Shaping a minibinder against a Borrelia DUF261 protein

The target is a DUF261 family protein from an unclassified Borrelia, possibly just one domain of it. Its binding site spans helices, loops and a short stretch of strand.

Target sequence: MKVRQDDQRLFFKIREWGCYLLSLHYWVSYFKKIVFEYEDINSNYKIFKTRGYINENCYINDPVGILRQFGIFTTVRYESGGYKCSQKEFEISEIKNRGSSSHFIATRDDMVLYDGLSLVNRRLEHRDVFSKRIFSLQEGGFLV

Starting minibinder, 63 residues: QREVQPFDPDLHESMGGEAKVELDASGKYYIITMRIKLASNPSREITSRFRARLVDGKYEVLN

Modelled complex:
Amino acid sequence: MKVRQDDQRLFFKIREWGCYLLSLHYWVSYFKKIVFEYEDINSNYKIFKTRGYINENCYINDPVGILRQFGIFTTVRYESGGYKCSQKEFEISEIKNRGSSSHFIATRDDMVLYDGLSLVNRRLEHRDVFSKRIFSLQEGGFLV
Amino acid sequence: QREVQPFDPDLHESMGGEAKVELDASGKYYIITMRIKLASNPSREITSRFRARLVDGKYEVLN
């Protein structure tokens, strides 16, 4: 995924608050082997907002619904920052300082896969991750 | 722990995608092929194919 969160062609609400939304687009691009452009992300923002998957400020109401729309069938749960995914899991990590707003990035354990603002190093310490959103793949969802 | 994963082909089509629903030759389930065209390049698309059953007028993804 090449689109950065600070791309001026993205809608203002995505540039301001869209780190989780963009991290979900990274995982869709990974599983579906597609490259999103800024137009795709802006278009999807409108659709997801209309469907109630996100609010106007990119708060993610239904990350499972977003992934399902692209044929990625999952469940999601919260885990601690030290959690390590099994073979059928993938994750989005929440980074924050105490009392600070959250920043969401796509990770695998301590490896950073996508950070729309490039705010963290390629490798994380476990104490740097406040929490994780763990997505478990459902078997029936991976026909071609 | 498994969750029911719904699929609504009419909703998918309202987003500018396509959904094709076919009953498998066995008669036991449906094969759903969904396509979504990219806004940036309509010649590019995301394709997914999966099994589903029809429960109370709604498709549920099988695993």
């Amino acid at each position: 995924m090449k689109v950065r969160q600070d791309d001026q062609r993205l809608f203002f609400k995505i540039r301001e608050w869209g780190c989780y939304l963009l991290s979900l687009h990274y995982w869709v691009s990974y599983f579906k082997k597609i490259v999103f452009e800024y137009e795709d992300i802006n278009s999807n923002y409108k659709i997801f907002k209309t469907r109630g998957y996100i609010n106007e400020n990119c708060y993610i109401n239904d990350p499972v619904g977003i992934l399902r729309q692209f044929g990625i069938f999952t469940t999601v749960r919260y885990e601690s920052g030290g959690y390590k995914c099994s073979q059928k899991e993938f994750e989005i990590s929440e980074i924050k300082n105490r009392g600070s707003s959250s920043h969401f990035i796509a990770t695998r354990d301590d490896m950073v896969l996508y950070d729309g603002l490039s705010l963290v190093n390629r490798r994380l310490e476990h104490r740097d991750v406040f929490s994780k959103r763990i997505f478990s793949l459902q078997e029936g969802g991976f026909l071609v | 722990q498994r969750e029911v994963q719904p699929f609504d082909p009419d909703l998918h089509e309202s987003m500018g995608g396509e959904a094709k629903v076919e009953l498998d030759a066995s008669g036991k389930y449906y094969i759903i092929t969904m396509r979504i065209k990219l806004a940036s390049n309509p010649s590019r698309e995301i394709t997914s194919r999966f099994r589903a059953r029809l429960v109370d007028g709604k498709y549920e993804v099988l695993n």

At this site the target offers nonpolar side chains such as I34, F36, F70 and F73, alongside polar or charged ones such as K32, D40, R51 and Q69. All structures and binding effects here are computed, and would need experiments to confirm them. Each variant mutates the binder and is compared with the best design so far, from which it is made.

What do L11->E and M15->A do in the binder's first helix?

Prediction: The variant is expected to be a stronger binder. E11 keeps leucine's contact and backbone hydrogen bond with target R51 and adds a salt bridge. A15 still meets R51 but loses target I47 and Q69. The charge pair plausibly outweighs the lost packing, though neither mutation is tested alone. Both are carried forward.

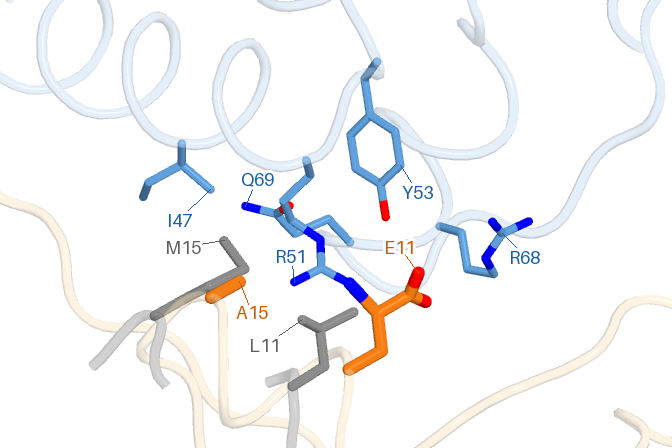
L11->E and M15->A near target I47, R51 and Q69, with old side chains gray, new ones orange and target residues blue. Here and below, any dashes link polar atoms that lie close in one sampled model; only those that persist from model to model count as bonds in the text.

What follows from H12->F in the same helix?

Prediction: Affinity is predicted to rise sharply. Histidine only grazes target Q69, whereas phenylalanine rests against it. The larger, nonpolar ring probably covers that surface better. F12 joins the best design so far.

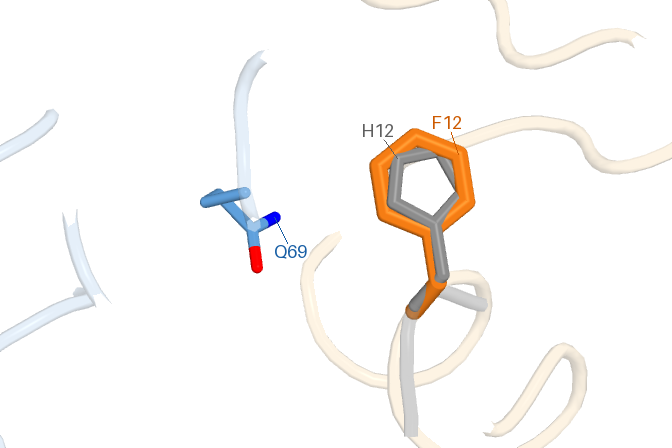
H12->F beside target Q69.

How does S48->T, in the third strand, fare?

Prediction: Modelled affinity is essentially unchanged. Threonine preserves serine's hydrogen bonds to target K32 and the backbone of target F70. Its added contact with target G71 brings no evident benefit, and S48 stays.

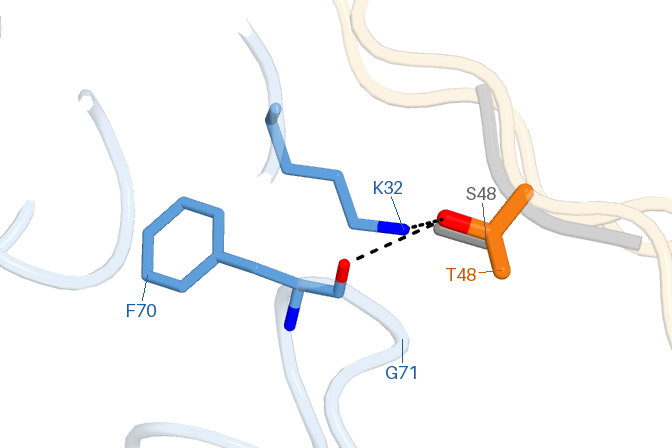
S48->T with target K32, F70 and G71.

What if the helix takes E11->Q and F12->L?

Prediction: A much weaker binder is expected. Neutral Q11 loses the salt bridge and only brushes target R51 and Y53, while L12 hardly reaches target Q69. Losing the charge, the ring or both could explain this.

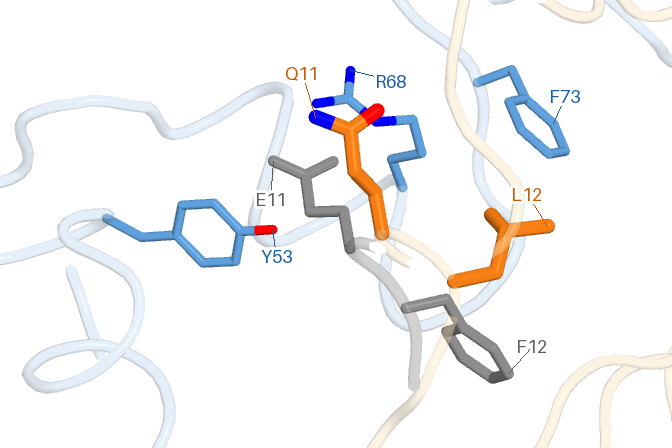
E11->Q and F12->L near target Y53, R68 and F73, with the old binder laid onto the new pose.

How about F12->Y in the helix, with L38->F in a loop?

Prediction: Computed affinity falls steeply. Y12 still meets target Q69, and F38 adds target I34 to leucine's partners, F36 and D40. However, binder I36 loses Q69, and binder I46 loses target K32 and F70. Extra bulk may displace these neighbors, but either mutation could be responsible.

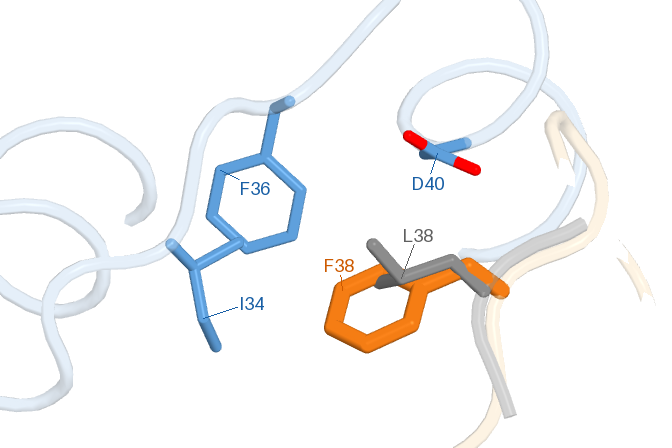
L38->F among target I34, F36 and D40.

What does F50->L do in the third strand?

Prediction: This is expected to be a weaker binder. Both side chains lie against target F73, so the contacts alone do not explain the drop. An aromatic ring may fit against F73 more fully than leucine can.

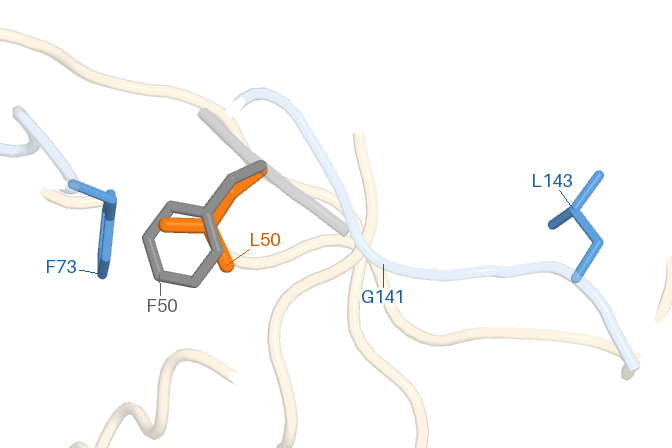
F50->L with target F73, G141 and L143.

What comes of the loop mutations R44->H and L62->F?

Prediction: There is a large fall in predicted affinity. H44 gives up arginine's faint contact with target V35. F62 loses a backbone-to-backbone hydrogen bond with target G141 and only skims target E139 and G140. Binder I36 and I46 also lose packing, suggesting a disturbance that spreads beyond the loops.

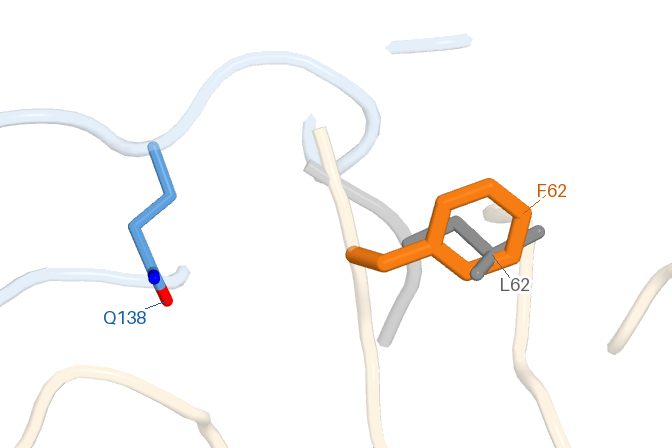
L62->F near target Q138.

How do I36->Y, R51->S and V61->Y, in the binder's second, third and fourth strands, work together?

Prediction: The variant is expected to bind far more weakly. The pose shifts, and Y36 trades target Q69 for a hydrogen bond to target N44. S51 meets target F142, where arginine had only faint contacts nearby. Y61 loses target F73 and the backbone hydrogen bond to target Q138, and binder Q5 loses contacts too. The bulky tyrosines may not fit the original arrangement.

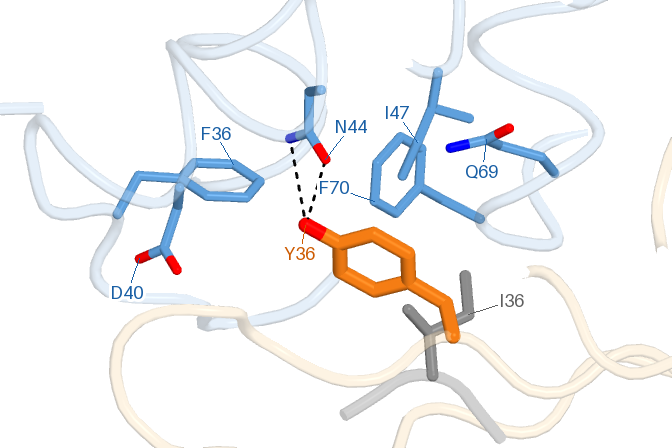
I36->Y with target N44, Q69 and F70.

What about V61->I alone, in the fourth strand?

Prediction: Modelled affinity falls. Isoleucine retains target F73 and the backbone hydrogen bond to target Q138, and adds packing against Q138. Elsewhere, binder E11 loses its packing with target R51. The local contacts offer no clear explanation.

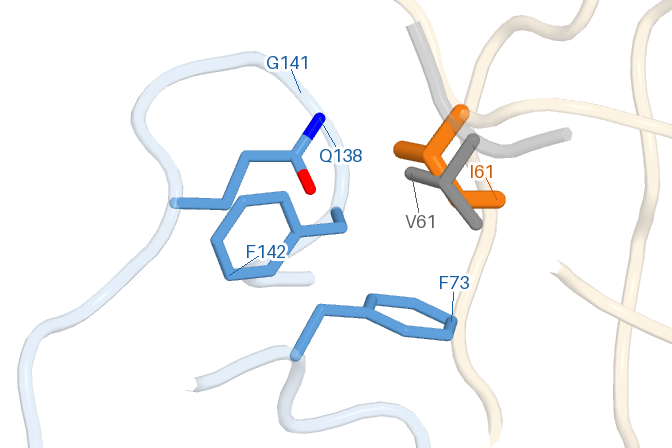
V61->I beside target F73 and Q138.

What happens with S48->E in the third strand?

Prediction: A far weaker binder is expected. Glutamate forms a salt bridge with target K32 but forfeits serine's hydrogen bonds to K32 and the target F70 backbone. Binder I36 and I46 lose packing as well. This spot seems to suit a small hydroxyl side chain better than a long charged one.

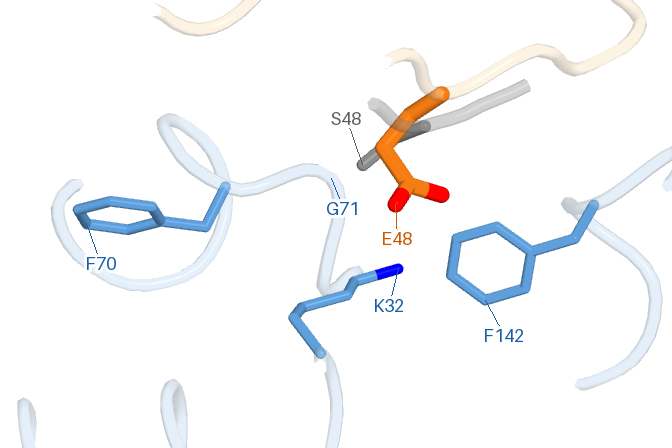
S48->E near target K32, F70 and G71.

What if M34->H, in the second strand, accompanies S48->T?

Prediction: Computed affinity falls greatly. No reliable binding arrangement emerges, so the new contacts cannot be described. Since S48->T alone makes little difference, suspicion rests on placing polar histidine where methionine lay against target G71.

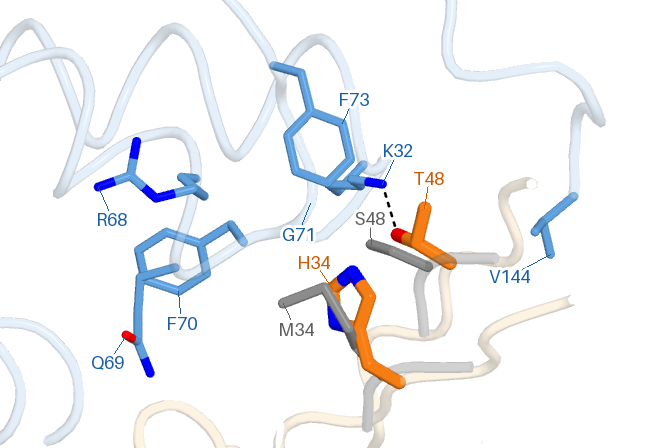
M34->H and S48->T with target K32, F70 and G71.

How does M34->I fare by itself?

Prediction: It is expected to give a much weaker binder. Isoleucine makes only glancing contact with target Q69, F70 and G71, and binder I36 loses Q69. Being nonpolar is apparently not enough: flexible, unbranched methionine may reach the backbone at G71 in a way that isoleucine cannot.

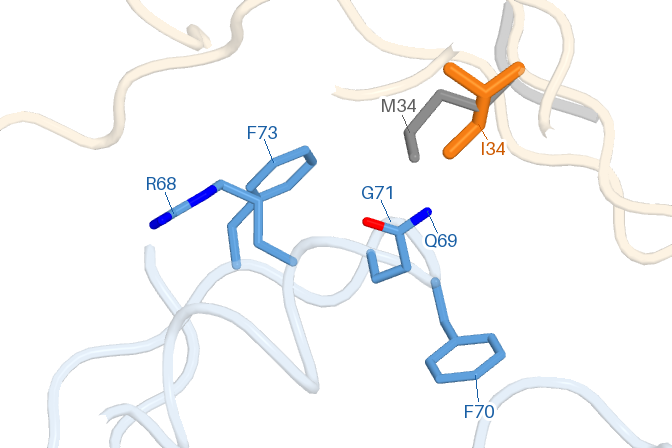
M34->I facing target Q69, F70 and G71.

What do E3->K and L38->I, both in loops, bring?

Prediction: Affinity is predicted to fall sharply. K3 still touches target T75 but loses a backbone hydrogen bond to target Q138. I38 exchanges target F36 and D40 for I34, and binder E11 loses its salt bridge. Either the reversed charge or the altered branching could unsettle the interface.

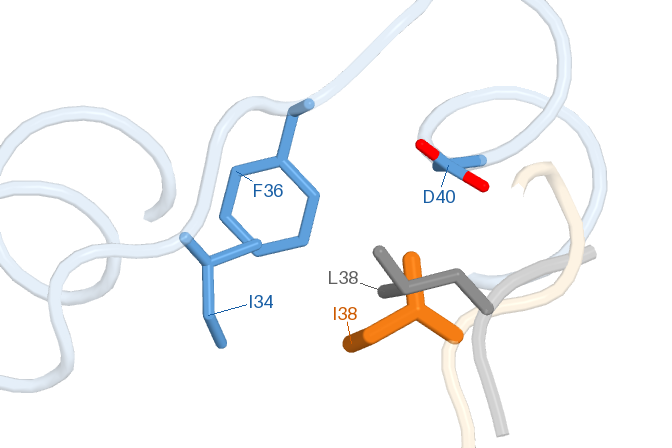
L38->I with target I34, F36 and D40.

And S40->N in a loop, with I46->L in the third strand?

Prediction: Modelled affinity falls a long way. N40 keeps target E39 but loses target E37 and the hydrogen bonds to target D40. L46 holds target I34 while letting go of K32, F36 and F70. Both swaps look mild, yet precise shape may matter at either position.

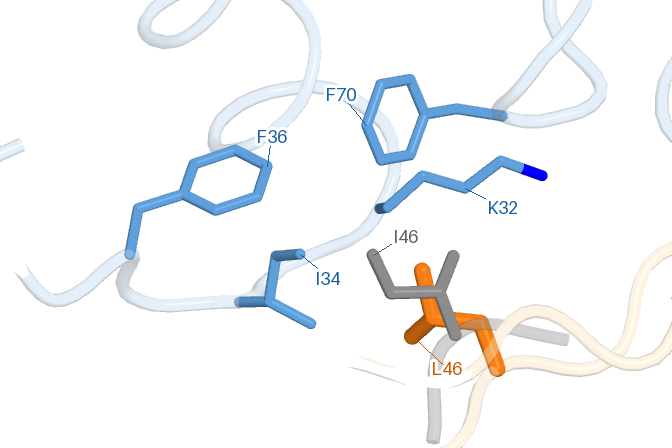
I46->L among target K32, I34, F36 and F70.

What results from S43->K in a loop, plus T47->V and S48->T in the third strand?

Prediction: A stronger binder is expected. Position 43 has no lasting target contact before or after, and V47 loses threonine's slight touch on target K32. T48 keeps the K32 hydrogen bond and gains target G71, but lacks the bond to target F70. These contacts do not explain the gain, and S48->T alone is neutral. All three mutations are carried forward.

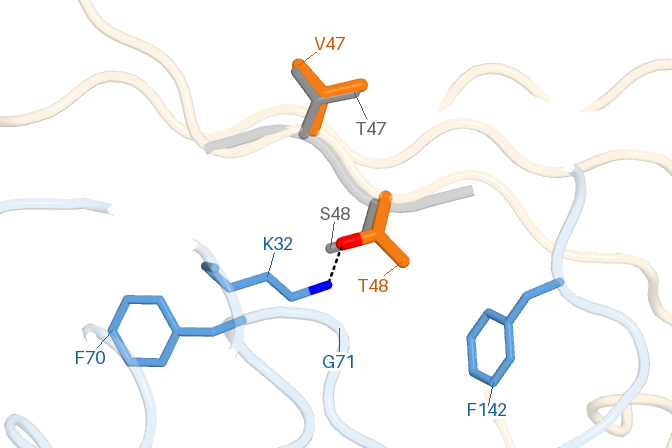
T47->V and S48->T near target K32, F70 and G71.

What of Q5->A in a loop, with R51->K and R53->K in the binder's third strand?

Prediction: Computed affinity holds about level. A5 loses glutamine's contacts with target F73, T74 and Q138, but binder V4 now meets those residues, perhaps compensating. Neither arginine had a lasting contact; K51 reaches target L143, while K53 stays free. The variant is not kept.

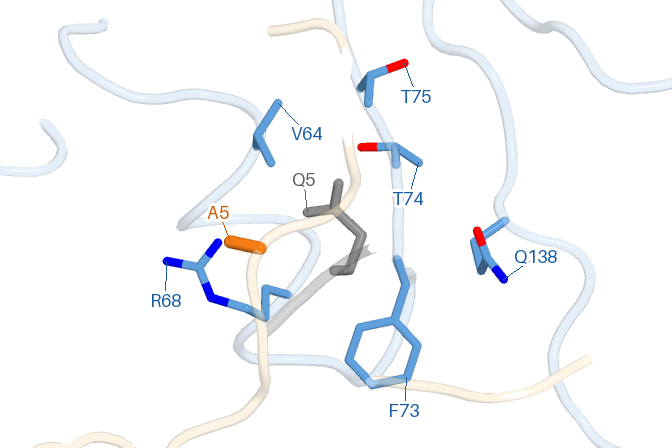
Q5->A with target F73, T74 and Q138.

What if Q5->A is paired with R2->E in the same loop?

Prediction: Little change in affinity is expected. Unlike arginine, E2 settles against target T75, which binder E3 releases. A5 only grazes target R68, and binder V4 again takes over target F73, T74 and Q138, suggesting an adaptable loop. The best design so far stands.

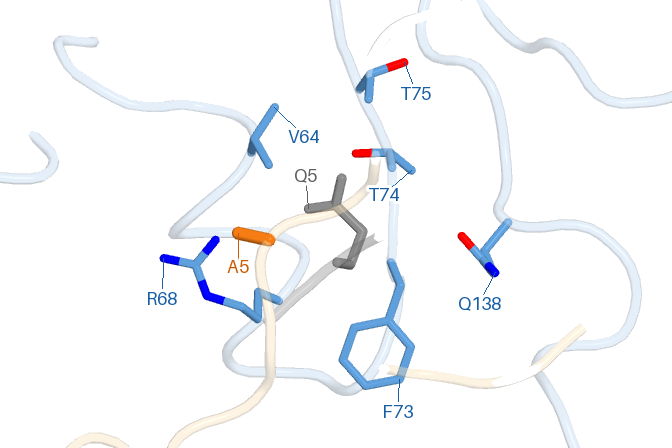
Q5->A near target R68, F73, T74 and T75.

The overall best design carries L11->E, H12->F, M15->A, S43->K, T47->V and S48->T. It is expected to be a much stronger binder than the starting design, and its interface is modelled with confidence.

Final sequence: QREVQPFDPDEFESAGGEAKVELDASGKYYIITMRIKLASNPKREIVTRFRARLVDGKYEVLN

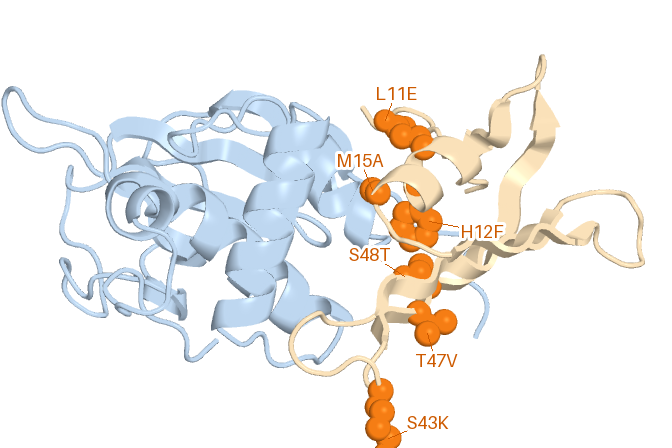
The whole final complex, with the target pale blue, the binder pale orange and side chains that differ from the start as orange spheres.

What does this target want from a binder? In the binder's helix, the predictions favor phenylalanine at 12 against target Q69, the clearest single gain, and glutamate at 11 opposite target R51, though that position is only tested in combination. In the strands, they favor flexible methionine at 34 over target G71, a small hydroxyl side chain at 48 beside target K32, and an aromatic ring at 50 with compact valine at 61 against target F73.

With less certainty, because these positions change only alongside others, the predictions favor keeping binder I36, L38 and I46 for packing, and binder S40 for hydrogen bonds to target D40. Binder position 5 appears more forgiving. The predictions discourage a long charged side chain at 48, isoleucine or histidine at 34, and combinations that put bulky rings at 36, 38, 61 or 62. A new contact seldom seems to pay if neighboring residues lose their fit.